Q: The target is a MORN repeat-containing protein from Moraxella bovoculi: MLAGAVHAKELPERFNELIRTDEGCYLNNSFPKPKETASWTGGCVDGWADGFGVMRWHSDGVLTETYVGEYKKGRINGVGQYTW

The starting antibody Fv, numbered sequentially along each chain, is: VH: EVQLVESGGGVVQPGRSLRLSCAASEFTFDRSVDHWVRQAPGKGLEWVALIRFDGDKKYYADSVKGRFTISRDNSKNTLYLQMNSLRAEDTAVYYCARSVLVYGNIVFVDEVWGQGTTVTVSS VL: EIVMTQSPAFMSATPGDKVNISCKASQDVEMDVNWYQQKPGEAAIFIIQEADRLQPGISPRFSGSGYGTDFTLTINNIESEDAAYYFCLQLHVYPLTFGGGTKVEIK

The predicted pose of the binder on its target:
Amino acid sequence: MLAGAVHAKELPERFNELIRTDEGCYLNNSFPKPKETASWTGGCVDGWADGFGVMRWHSDGVLTETYVGEYKKGRINGVGQYTW
Amino acid sequence: EVQLVESGGGVVQPGRSLRLSCAASEFTFDRSVDHWVRQAPGKGLEWVALIRFDGDKKYYADSVKGRFTISRDNSKNTLYLQMNSLRAEDTAVYYCARSVLVYGNIVFVDEVWGQGTTVTVSS
Amino acid sequence: EIVMTQSPAFMSATPGDKVNISCKASQDVEMDVNWYQQKPGEAAIFIIQEADRLQPGISPRFSGSGYGTDFTLTINNIESEDAAYYFCLQLHVYPLTFGGGTKVEIK
């Protein structure tokens, strides 16, 4: 596999942004915000946030949103609860 | 429920410009994405342009890149499509759409479309 | 640009039938495919998110499946109100691209 892909041409930009949580799990984020960071208490499966846990979002270091629920392949999945 | 209403369509000659507006009934500015999608008479859907909320990220179909500009005025809760150098192949019904992350017993992406505004480019 | 190929382009169904609509991507799009229903003279309605997540308020007769390049929209126990055009959309990479559509008629 070619790591780093050919950089001489523009590569297609992803619609879902990849965000790495503080713990090192990845998210597929359809609705990113500038300068946003996340922490995740649940599992990592094949690099993706997966299973039940708590996702906490920060903007400029301030907690803005908390999600308690499931992720699958780095995406919110199923029943859960947001607070902000 | 958010409702979207497009306006600004009309009949114009090739090479002219039009500006489409999309007014939203409710303000939604966090975790949303706005789109323009068009449909030529008797044809399928074609994605045209997209603007992400809270950033200057704008994306265009190759067929309109350099001629169309998407923008959004959050104070008026209105999405725009500036269409310059119009061509016959731009003739279509233009829909605006907004995708929003909805929080409740389940979390899901809700997407609503307007009823469309018709643009006709002919000599 | 990723090409989304829908098949069949047209189909005619009898009430009660199970209908499958195929959408094939020219490149791997993971699960990043949405499905839309469009009735004549109307805007499209969002029915399936990310290949298999049924939207709230949409009949459970609809379901979606697929990953990578091959995607299917299934309508179980089809009803006359389901007569419409159906479109897939890939939203994996820009530019976003729709399939060519499938017209479903009910006898």

All structures and outcomes here are computed predictions, not measurements.

In the light chain, Tyr94 lies against target Glu13, Arg14 and Phe15, and Leu96 against Phe15. Is Y94D/L96G predicted to bind more tightly or more loosely than the starting design?

A: Far more loosely, in the prediction. The variant has no reliable modelled pose, so its contacts are unknown. Removing both large side chains probably uncovers Phe15.

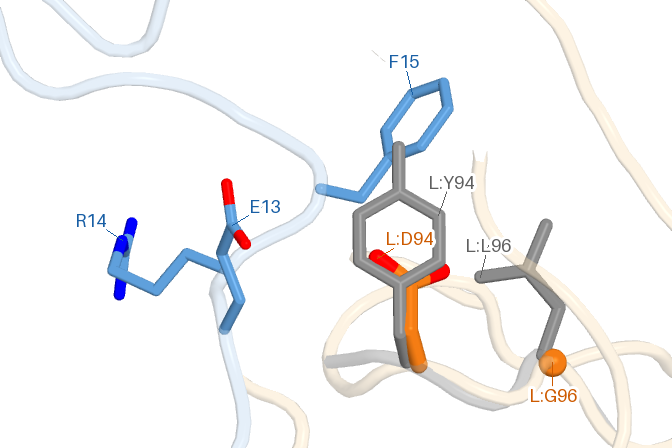
Light Y94D/L96G overlaid on the starting pose near target Glu13, Arg14 and Phe15, with old side chains gray, new ones orange and target residues blue. Only one of the repeated predictions is pictured each time, with dashes for its possible hydrogen bonds; a bond that most other predictions lack is treated as absent in the text.

Q: Heavy Arg52 hydrogen-bonds to target Ser30's backbone and touches Pro32, while heavy Asp54 grazes Lys33 and Pro34. True or false: with R52Q/D54E, predicted binding falls below the running best.

A: False; it is predicted to bind about as well. Both new residues only brush the target, so Arg52's contacts seem dispensable in this design.

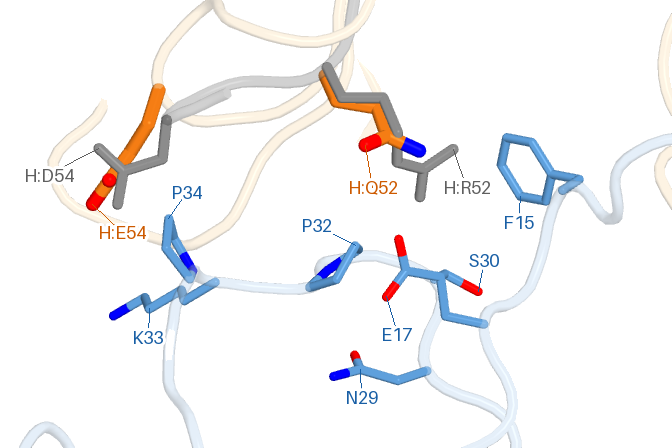
Heavy R52Q/D54E near target Glu17, Ser30, Pro32 and Pro34.

Q: Light Asp32 hydrogen-bonds to target Asn16 and pairs with Arg75, and light Tyr94 covers Glu13 through Phe15. Would D32T/Y94R be a step backward?

A: No, computed binding stands roughly still. Thr32 loses the salt bridge, but Arg94 keeps the main-chain bond to Glu13 and adds hydrogen bonds to the Pro12 and Arg14 backbones. These may offset the losses; evidently position 94 need not be aromatic.

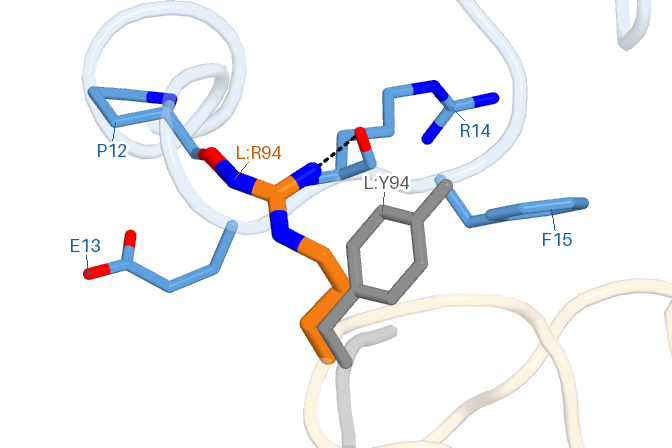
Light Y94R beside target Pro12 through Phe15.

Q: Light His92 bonds backbone to backbone with target Phe15, and light Val93 rests on Pro12, Glu13 and Arg14. Which better describes H92L/V93I in the model: stronger than the running best, or weaker?

A: A stronger predicted binder, and it becomes the running best. Both positions keep their contacts, while light Asp52 gains a salt bridge to target Lys72. Isoleucine may fit the loop more snugly, but the contacts do not say which mutation helps.

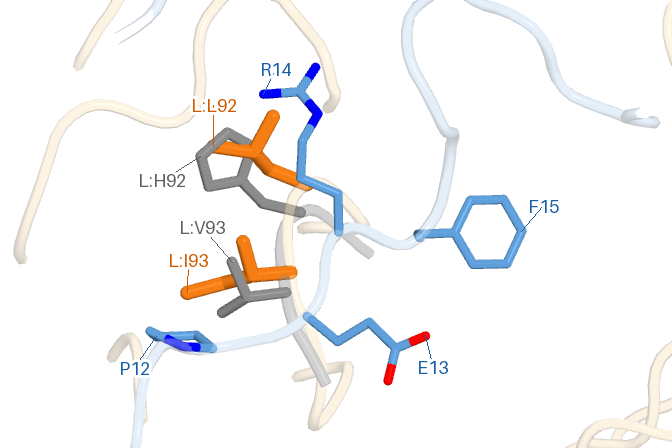
Light H92L/V93I beside target Pro12 through Phe15.

Q: Heavy Asn105 has a main-chain hydrogen bond to target Gly80, and light Leu96 touches Phe15. Does heavy N105I with light L96P tighten or loosen modelled binding?

A: It loosens modelled binding greatly. Ile105 keeps the bond, but Pro96 has no lasting target contact. Both variants replacing Leu96 fare very poorly, suggesting that its cover of Phe15 matters, although neither changes it alone.

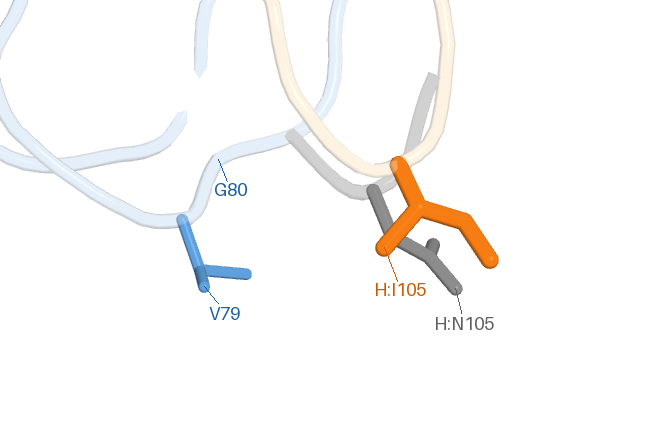
Heavy N105I beside target Val79 and Gly80.

Q: Heavy Arg31 now only skims target Phe31, and light Ile93 sits on Pro12 through Arg14. True or false: heavy R31F with light I93V is expected to bind less well than the running best.

A: True, predicted binding drops. Phe31 of the heavy chain leans on target Lys33, Val93 touches what isoleucine did, and heavy Lys57 loses a salt bridge to Glu17. Either the smaller side chain at 93 or the lost arginine could be responsible.

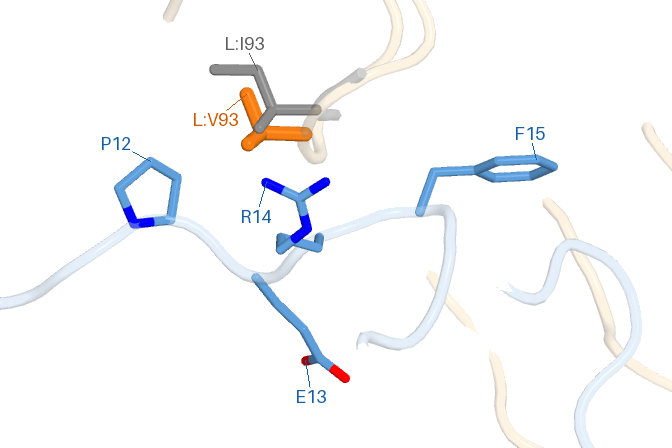
Light I93V beside target Pro12 through Phe15.

Q: Heavy Tyr103 nestles against target Tyr82 and Trp84, while heavy Arg31 has only that glancing contact. Would R31L/Y103F be a step backward?

A: Yes, computed binding worsens. Leu31 reaches target Phe31 and Lys33, and Phe103 keeps both aromatic neighbours, so the contacts offer no clear explanation. Both mutations remove polar groups near target Glu65, which may matter.

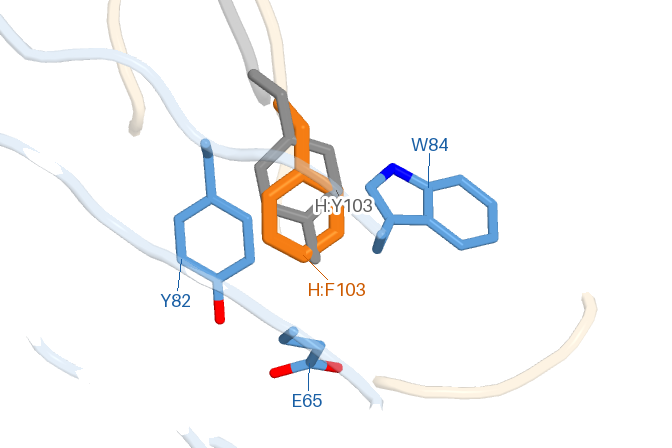
Heavy Y103F near target Glu65, Tyr82 and Trp84.

Q: Heavy Val33 touches target Phe15, and heavy Val107 meets Tyr67, Ile76 and Tyr82. Is V33R/V107P a stronger or weaker predicted binder?

A: Stronger in the prediction, making it the new running best. Arg33 stays against Phe15 and hydrogen-bonds to the Phe15 and Ser30 backbones, taking over from heavy Arg52, which now pairs with Glu17. Pro107 keeps Ile76 and Tyr82 and may stiffen CDR-H3. Heavy Tyr103 also gains a hydrogen bond to Glu65, and heavy Phe53 settles on Pro32.

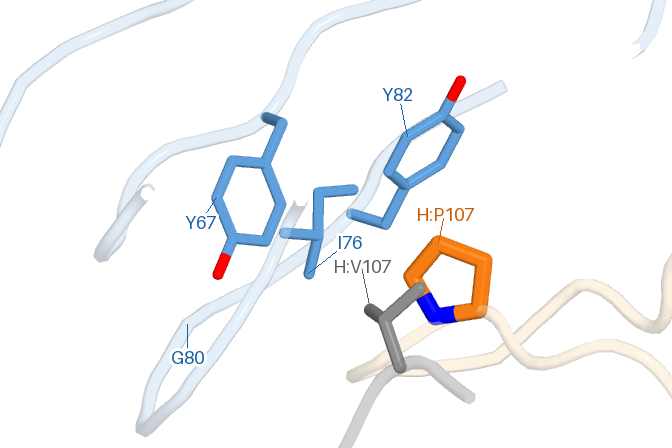
Heavy V107P among target Tyr67, Ile76, Gly80 and Tyr82.

Q: Heavy Arg33 holds those backbones, while light Asp52 pairs with target Lys72 and hydrogen-bonds to Asn77. Is heavy R33K with light D52S expected to bind more tightly or more loosely?

A: More loosely, by prediction. Lys33 in the heavy chain bonds to Ser30's backbone and to Asn16, but not to Phe15's backbone, and light Ser52 loses steady contact. Arginine's forked tip may bridge backbones better than lysine, though the missing salt bridge could equally explain the loss.

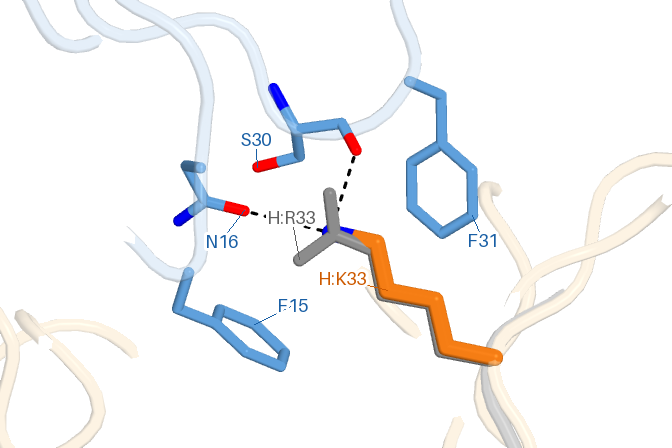
Heavy R33K among target Phe15, Asn16, Ser30 and Phe31.

Q: Heavy Pro107 sits on target Ile76 and Tyr82, and light Ile93 on Pro12 through Arg14. True or false: heavy P107V with light I93N lowers modelled affinity.

A: True, modelled affinity falls. Val107 regains Tyr67, but Asn93 touches only Pro12. A polar amide probably covers this loop less well than isoleucine, and losing proline may contribute.

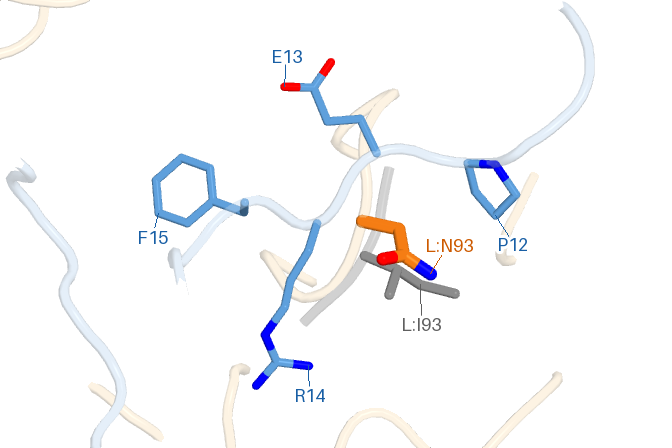
Light I93N beside target Pro12 through Phe15.

Q: Heavy Tyr103 bonds to target Glu65 and lies against Tyr82 and Trp84, and light Leu91 touches Phe15. Would heavy Y103V with light L91S be a step backward?

A: Yes, predicted binding weakens. Val103 keeps the aromatic neighbours but loses Glu65, and heavy Asn105 loses its main-chain bond to Tyr82. Ser91 still touches Phe15, though with less nonpolar surface to offer. Either substitution could loosen the fit.

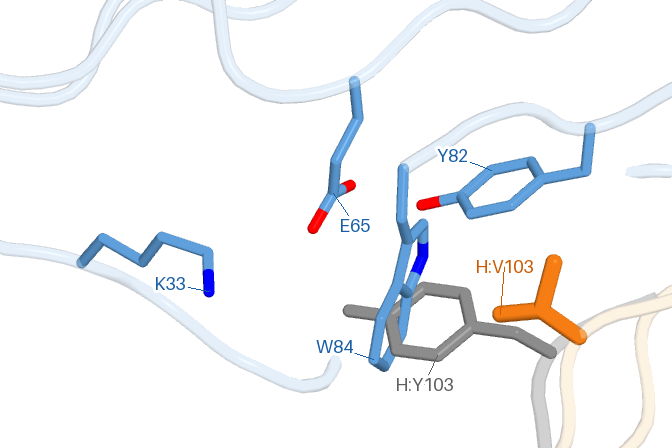
Heavy Y103V near target Glu65, Tyr82 and Trp84.

Q: Heavy Ser32 hardly meets target Phe31, whereas heavy Phe53 rests on Phe31 and Pro32. Which describes S32R/F53I in the model, stronger or weaker?

A: A weaker computed binder. Arg32 remains peripheral, Ile53 makes no steady contact, and heavy Arg33 loses its bond to Phe15's backbone. A flat ring likely suits this phenylalanine and proline patch better than a branched side chain.

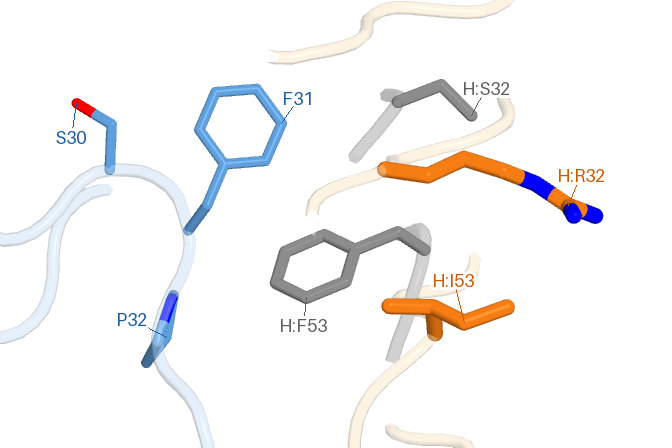
Heavy S32R/F53I near target Ser30, Phe31 and Pro32.

Q: Heavy Lys57 forms a salt bridge with target Glu17, and light Leu92 bonds through its backbone to Phe15. Does heavy K57N with light L92D bind more tightly or more loosely in the prediction?

A: It is predicted to bind more loosely. Asn57 no longer engages the target, while Asp92 keeps the backbone bond. The lost charge pair is a plausible cause, though heavy Phe53 also leaves its patch.

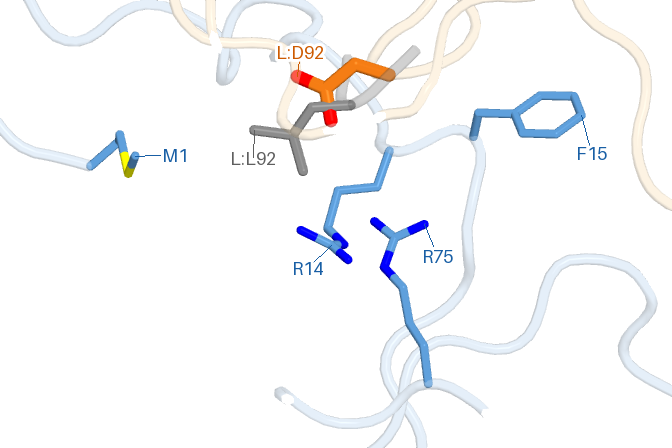
Light L92D near target Arg14, Phe15 and Arg75.

Q: Heavy Arg52 pairs with target Glu17, and heavy Pro107 meets Ile76 and Tyr82. True or false: R52T/P107V is expected to bind less well than the running best.

A: True, and the predicted loss is large. Thr52 loses contact, and although Val107 reaches Tyr67, heavy Phe53 and Asn105 lose their holds. Replacing Arg52 was tolerated earlier, so it may matter more now that it pairs with Glu17, or proline's loss may be the main cost.

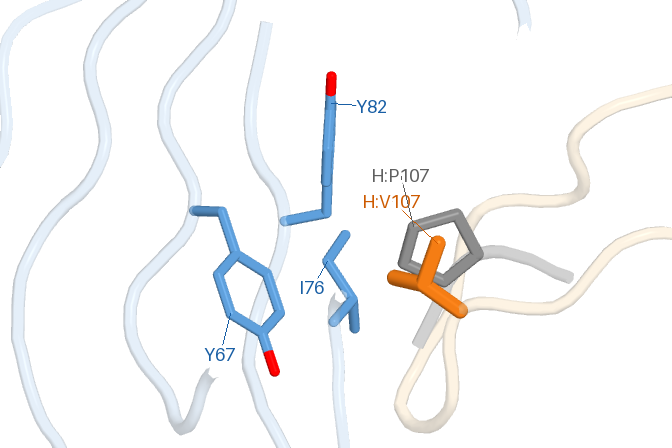
Heavy P107V among target Tyr67, Ile76 and Tyr82.

Q: Heavy Arg31 skims target Phe31, and heavy Tyr103 spans Glu65, Tyr82 and Trp84. Would R31V/Y103V be a step backward?

A: Yes, computed binding worsens sharply. Val31 remains marginal, and Val103 again loses Glu65, with heavy Asn105 and Ile106 releasing Tyr82 and Gly80. This repeated pattern suggests that tyrosine helps seat CDR-H3. Arg31's contacts do not explain why every variant replacing it suffers.

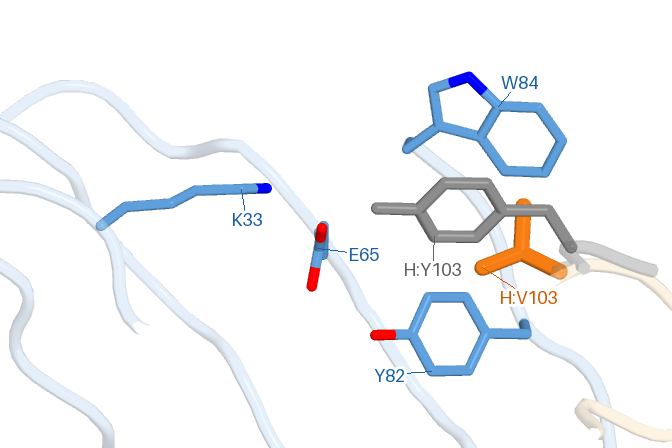
Heavy Y103V beside target Glu65, Tyr82 and Trp84.

Q: Which design is best overall?

A: The one carrying heavy V33R/V107P and light H92L/V93I. It has a confidently modelled interface and is predicted to bind far better than the start: VH: EVQLVESGGGVVQPGRSLRLSCAASEFTFDRSRDHWVRQAPGKGLEWVALIRFDGDKKYYADSVKGRFTISRDNSKNTLYLQMNSLRAEDTAVYYCARSVLVYGNIPFVDEVWGQGTTVTVSS VL: EIVMTQSPAFMSATPGDKVNISCKASQDVEMDVNWYQQKPGEAAIFIIQEADRLQPGISPRFSGSGYGTDFTLTINNIESEDAAYYFCLQLLIYPLTFGGGTKVEIK

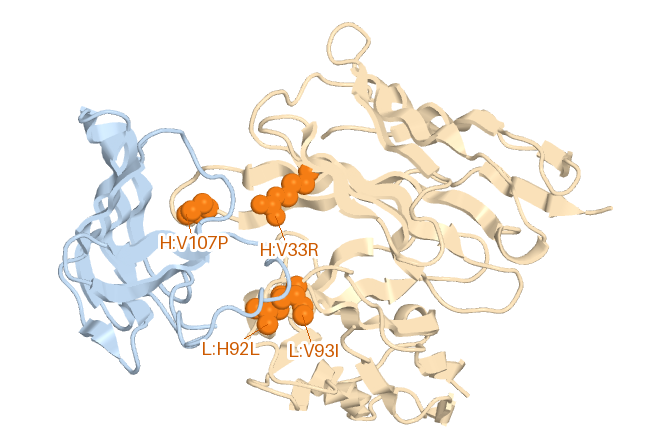
The final complex, with the target pale blue, the binder pale orange and side chains that differ from the start as orange spheres.

Q: What does this target want from a binder?

A: The predictions favor nonpolar cover for target Phe15 from light Leu91 and Leu96 and heavy Leu50, with light Ile93 along Pro12 through Arg14. Light 92 and 94 supply backbone bonds, and 94 tolerates tyrosine or arginine.

In the heavy chain, they favor arginine at 33 to bridge the Phe15 and Ser30 backbones, an aromatic at 53 over Phe31 and Pro32, tyrosine at 103 between Glu65, Tyr82 and Trp84, and proline at 107 against Ile76 and Tyr82. Charges are complementary: heavy Arg52 and Lys57 face target Glu17, while light-chain acids face Arg14, Lys72 and Arg75.

The predictions discourage shrinking the side chains around Phe15, trimming heavy Tyr103, removing the partners of Glu17 and making heavy 31 hydrophobic. Since every variant changes two residues, each single-position preference remains an inference.